Fitting a helical minibinder to CinA

How does a small protein grip a surface that is mostly polar? This site on the bacterial damage-inducible protein CinA mixes acidic and basic side chains with a few nonpolar ones. Water already serves the charged groups well, so a binder must offer partners for any it covers. Every structure and outcome here is a computed prediction, and none is a laboratory measurement.

The target sequence: MNVTDLLEKARSKGIKIVTAESCTGGMVAVALTDIPGSSDVVERGLVTYSNEAKIELLDISPRTLSEFGAVSEEIAREMADGALKNSYAQLAVSITGIAGPGGSEHKPEGRVCFGLAMQGKPTRTETQEFGARGRDKVREMARDHALALLDAALS

The starting binder: QFPPSRESRVARLMRRILRLIADLAEGRERERSADDGSEGGRAAEEIIRATERVIRRLRRRLQRILEQQ

The binder meets the target with two helices and an N-terminal loop. Changes are always in the binder, and each variant is compared with the parent sequence, the best design so far.

Does changing R to N at position 16, D to R at 23 and R to K at 57 compromise recognition? R16 pairs with target D59, D23 rests on target P62, and R57 forms salt bridges with target E52 and E56. Yes, predicted recognition is severely compromised. No reliable pose emerges, so the blame cannot be divided.

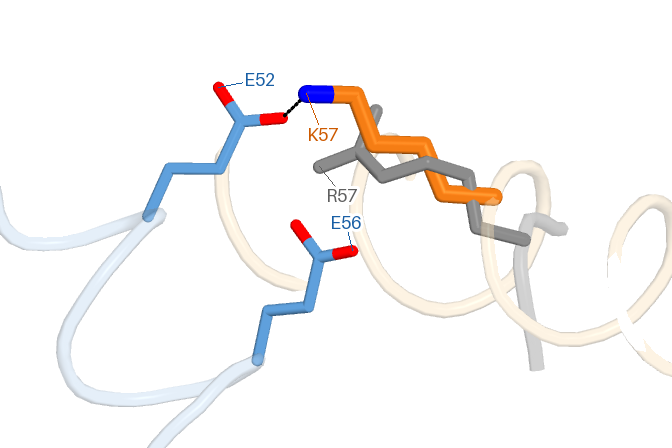
R to K at position 57 near target E52 and E56, with the old side chain gray, the new one orange and target residues blue. Dashes in these pictures mark polar contacts in a single prediction; a bond that most other predictions lack is treated as absent in the text.

Is binding improved by R to K at position 19, R to L at 53 and R to Y at 57? R19 grazes target D59, while the other two, on the second helix, pair with the target's glutamates. No, the prediction is a large regression. L53 and Y57 still touch target E52 and E56, but probably miss the positive charge that matched them.

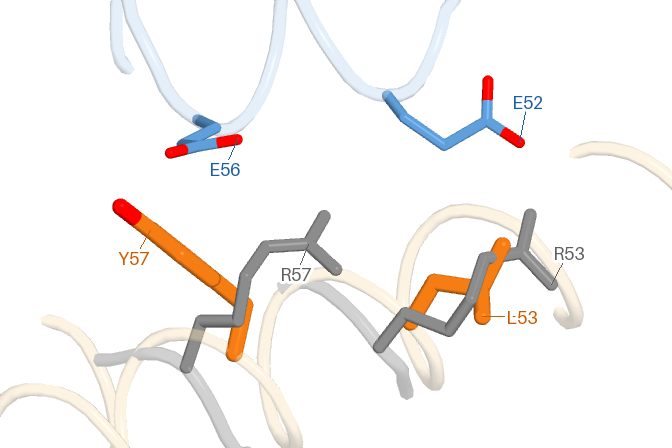
R to Y at position 57 and R to L at 53, with target E52 and E56.

How do Q to S at position 1, G to V at 27 and A to E at 43 look? Q1 brushes target Y88, and the others have no stable contact. Promising: predicted binding improves. V27, on the first helix, covers target P62 and S66, and D23 gains a salt bridge with target R63. Valine plausibly supplies nonpolar surface that glycine lacks, though its effect is not isolated. All three changes enter the parent sequence.

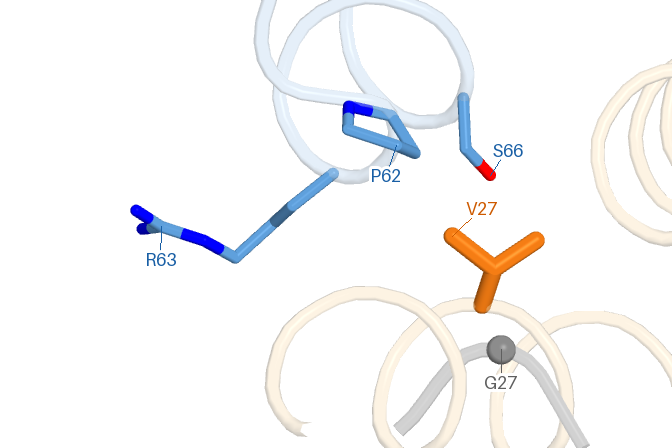
G to V at position 27, with target P62, R63 and S66.

Do R to Y at position 19, T to V at 51 and R to S at 53 compromise recognition? R19 is peripheral, T51 lies against target P62, and R53 pairs with target E52. Yes, heavily, in the prediction. V51 keeps the proline contact, but S53 offers only a hydrogen bond, so the lost charge pair may matter.

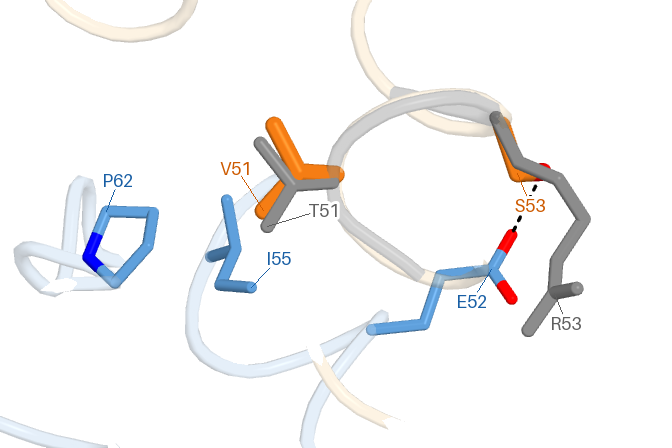
T to V at position 51 and R to S at 53, with target E52, I55 and P62.

Do F to Y at position 2, P to E at 3 and A to Y at 44 bring an improvement? F2 lies across target R44 and N86 through Y88, P3 touches target Y88, and A44 skims target S66. No; predicted binding is about the same. The loop largely lets go while Y44 settles on S66, so either these contacts matter little or the effects cancel.

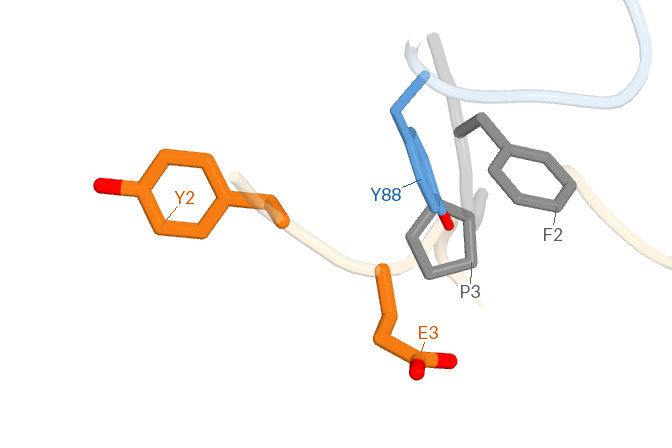
F to Y at position 2 and P to E at 3 near target Y88, with the old binder laid onto the new pose.

How do R to Q at position 19, D to E at 23 and V to F at 27 look? Beyond the marginal R19, D23 engages target S61, P62 and R63, and V27 covers target P62 and S66. Poor; predicted binding deteriorates. F27 keeps the same partners, but E23 loses the salt bridge and the proline contact. The shorter acid may simply fit better.

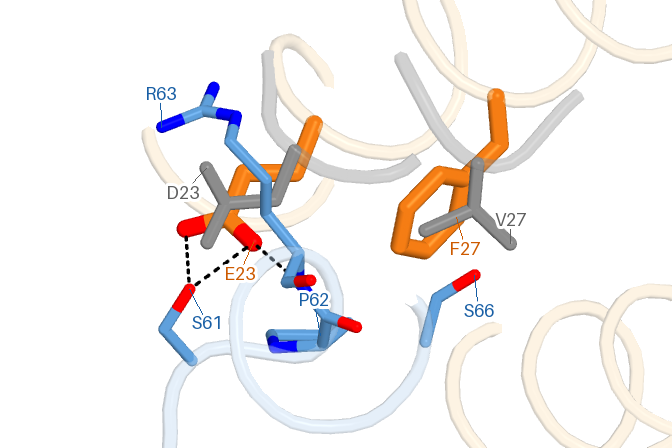
D to E at position 23 and V to F at 27, with target S61, P62, R63 and S66.

Is recognition compromised by R to F at position 19, L to S at 20 and E to R at 39? R19 hardly reaches the target, L20 rests on target P62, and E39 sits near the like charge of target E105. Yes, the computed loss is large. R39 reaches target H106, but S20 makes no lasting contact, probably being too small and polar to cover the proline.

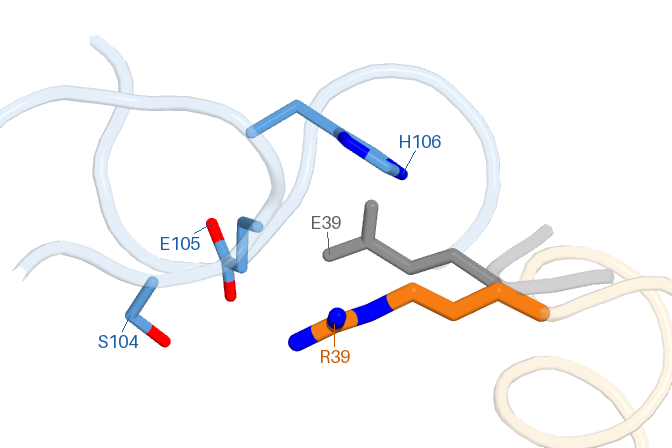
E to R at position 39, with target S104, E105 and H106.

Do R to E at position 19, T to F at 51 and R to W at 57 improve binding? The old residues respectively skim target D59, touch P62 and pair with E52 and E56. No, a steep regression is predicted, with no dependable pose. Crowding at the proline and lost charge pairing are both plausible causes.

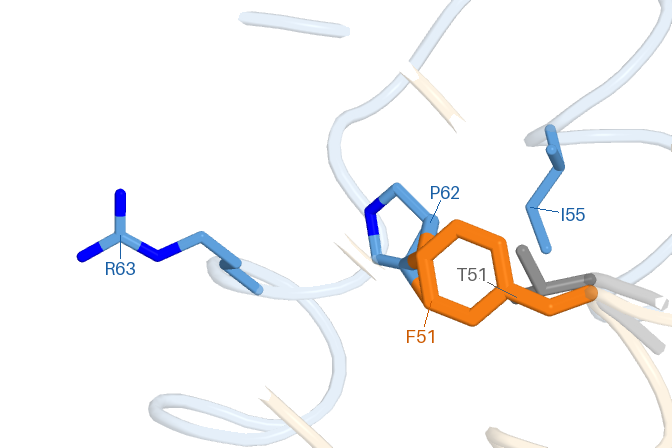
T to F at position 51, with target I55, P62 and R63.

How do F to V at position 2, R to N at 16 and E to Q at 26 look? F2 lies on the target's Y88 loop, R16 pairs with target D59, and E26 with target R63. Unremarkable, with predicted binding essentially unchanged. V2 disengages and both salt bridges go, as does that of D23. Since N16 is tolerated here, its earlier companions, R23 and K57, become the stronger suspects.

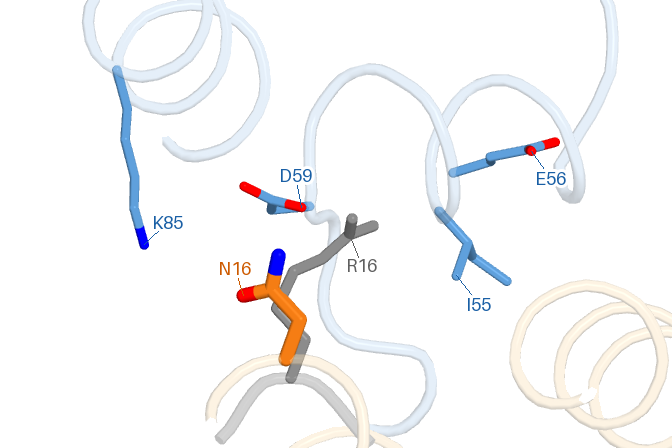
R to N at position 16, with target I55, E56, D59 and K85.

Do F to M at position 2, D to Y at 23 and E to L at 46 compromise recognition? F2 touches the target's Y88 loop, D23 bonds to target S61 and R63, and E46 to target N51. Yes, predicted recognition suffers. Those polar bonds vanish, M2 retains little contact, and V27 leaves target P62 and S66, perhaps displaced by the bulky tyrosine.

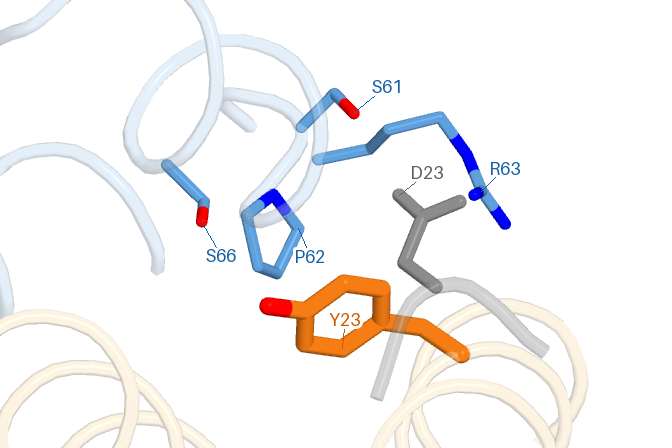
D to Y at position 23, with target S61, P62, R63 and S66.

Are R to Q at position 30, E to H at 39 and I to A at 47 an improvement? R30 hydrogen bonds to target S66, E39 neighbors target E105, and I47 nestles against target P62, L65 and S66. No, a predicted regression. Q30 loses the serine bonds and A47 falls short of the proline, either of which could loosen the fit.

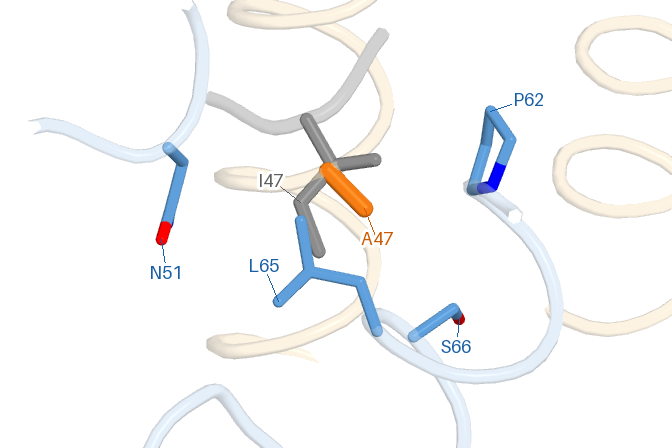
I to A at position 47, with target N51, P62, L65 and S66.

How do P to T at position 3, L to M at 20 and I to M at 47 look? P3 touches target Y88, and the other two flank target P62. Very poor; predicted binding deteriorates sharply. T3 detaches, M20 shifts to target I55, and M47 trades target S66 for N51. Shape seems to count here as well as nonpolar character.

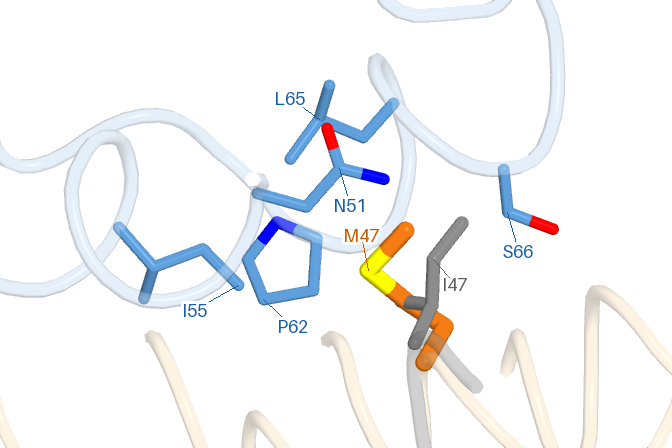
I to M at position 47, with target N51, I55, P62, L65 and S66.

Do E to D at position 39, I to V at 47 and R to I at 57 compromise recognition? E39 lies near target E105, I47 covers the P62 patch, and R57 pairs with target E52 and E56. Yes, the prediction is weaker. V47 keeps its partners, so likelier causes are the salt bridges I57 cannot make and D39 pressing against a like charge.

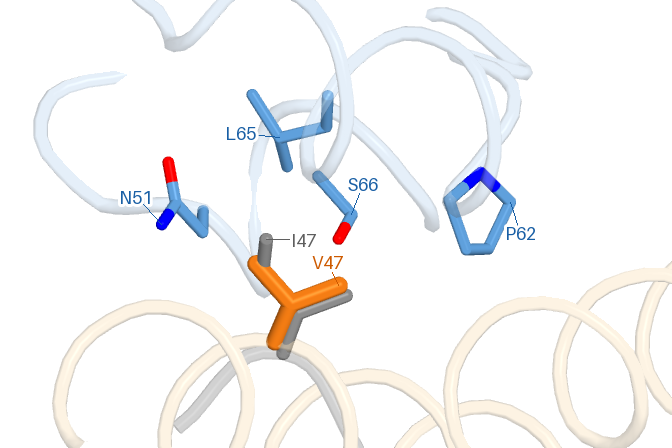
I to V at position 47, with target N51, P62, L65 and S66.

Do R to K at position 16, E to S at 26 and E to A at 39 improve binding? The old residues face target D59, R63 and E105 respectively. No; predicted binding is neither better nor worse. K16 preserves its salt bridge, S26 touches R63 without one, and A39 removes a possible repulsion. These positions appear forgiving.

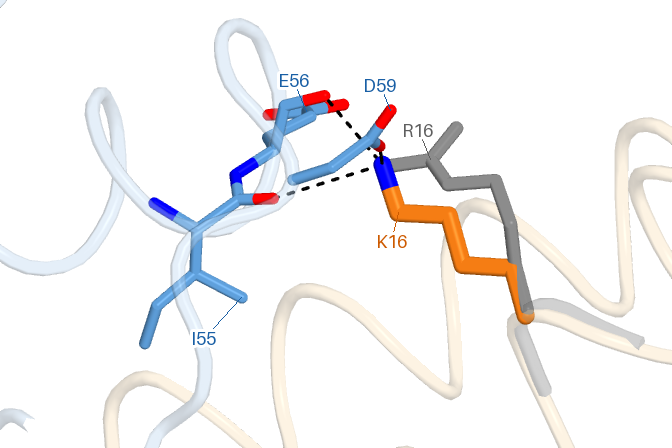
R to K at position 16, with target I55, E56 and D59.

How do F to L at position 2, E to S at 46 and T to I at 51 look? F2 rests on the target's Y88 loop, E46 bonds to target N51, and T51 touches target P62. Very poor; predicted binding falls steeply. L2 and S46 make no stable contact. I51 stays on the proline while I47 loses it, suggesting that the larger residue disturbs the packing.

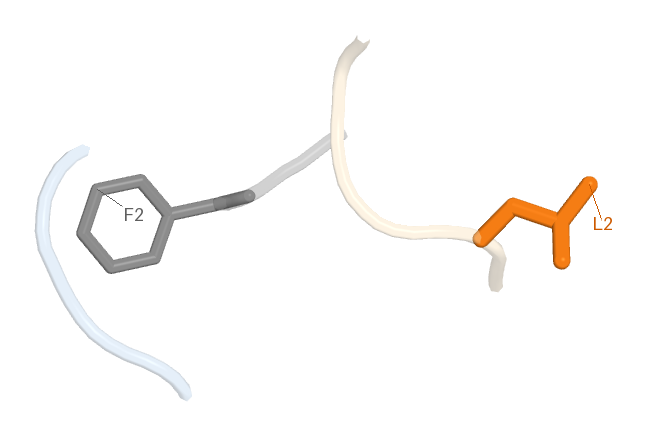
F to L at position 2, with the old binder laid onto the new pose.

Do F to L at position 2, P to M at 4 and L to A at 18 compromise recognition? Of these, only F2 holds the target, around Y88. No, predicted recognition improves. L2 lies along target N86 through Y88, M4 joins it on Y88, and binder S1 and R12 bond to the backbone of target L84 and K85. A18 touches nothing. Since L2 was detached in the previous variant, the loop probably seats through the combination. All three changes join the parent sequence.

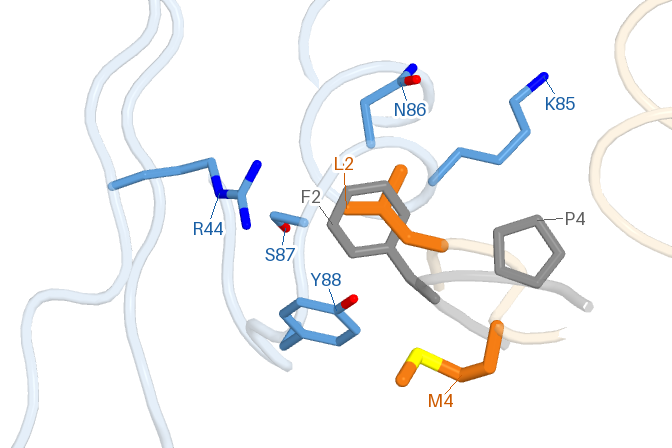
F to L at position 2 and P to M at 4, with target R44, K85, N86, S87 and Y88.

Are D to Q at position 23, E to Y at 46 and A to K at 50 an improvement? D23 engages target S61 through R63, E46 bonds to target N51, and A50 sits against target E52. No, a large predicted regression, without a trustworthy pose. Losing the acids or crowding position 50 could each explain it.

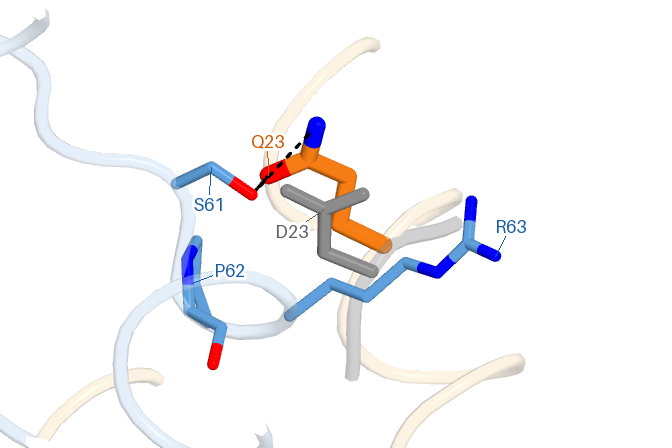
D to Q at position 23, with target S61, P62 and R63.

How do P to D at position 3, E to S at 26 and A to L at 44 look? P3 is now free of the target, E26 touches target R63, and A44 skims target S66. Unremarkable, with predicted binding much the same. S26 hydrogen bonds to R63 and L44 reaches S66, perhaps offsetting the contacts that S1 and M4 lose.

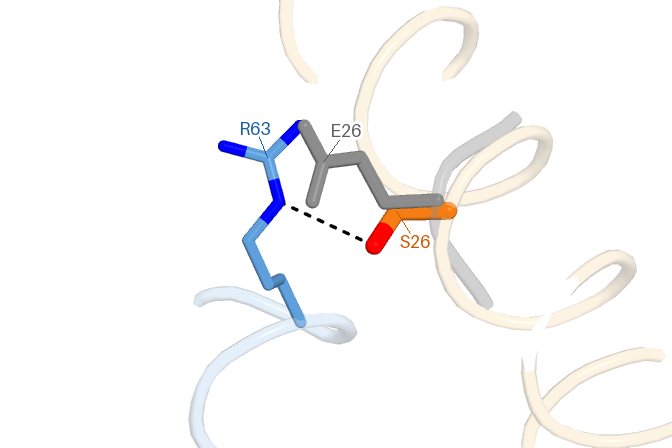
E to S at position 26, with target R63.

Do L to E at position 2, R to Y at 16 and D to R at 23 compromise recognition? L2 lies on the target's Y88 loop, R16 pairs with target D59, and D23 with target R63. Yes, severely in the prediction, and no credible pose remains. Both variants carrying R23 end this way, consistent with repulsion from R63, though neither isolates it.

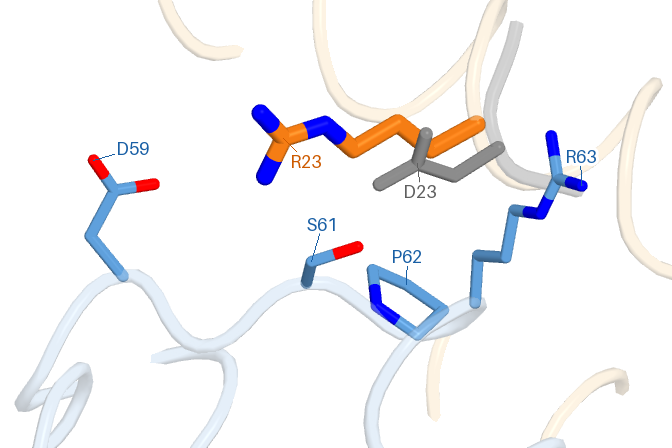
D to R at position 23, with target D59, S61, P62 and R63.

The best design is therefore the parent sequence carrying S1, L2, M4, A18, V27 and E43. It has a confidently modelled interface and is predicted to bind far better than the start.

Its sequence: SLPMSRESRVARLMRRIARLIADLAEVRERERSADDGSEGGREAEEIIRATERVIRRLRRRLQRILEQQ

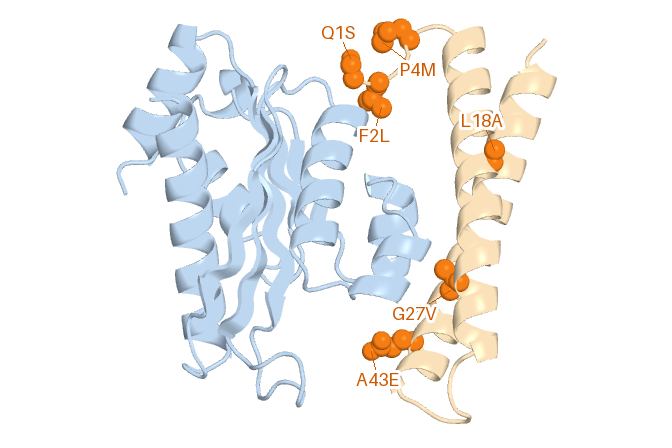
The final complex, with the target pale blue, the binder pale orange and side chains that differ from the start as orange spheres.

So what does this target want? Because changes come in groups, each preference is an inference. The predictions favor a snug cover for target P62 and its neighbors, made from binder L20, V27, I47 and a small T51. Around it they favor matched polar groups: a short acid at 23 for target S61 and R63, arginines at 53 and 57 for target E52 and E56, and probably R30 for target S66 and E46 for target N51. Nonpolar side chains at 2 and 4 suit target Y88, although that loop's contacts come and go.

Positions 3, 16, 26 and 44 allow some freedom. Every variant altering R19 fares worse, which its slight contact does not explain and its companion changes may. The predictions argue against replacing D23, especially with a positive charge, against removing the arginines that face the target's glutamates, and against reshaping positions 20, 47 and 51 around the proline.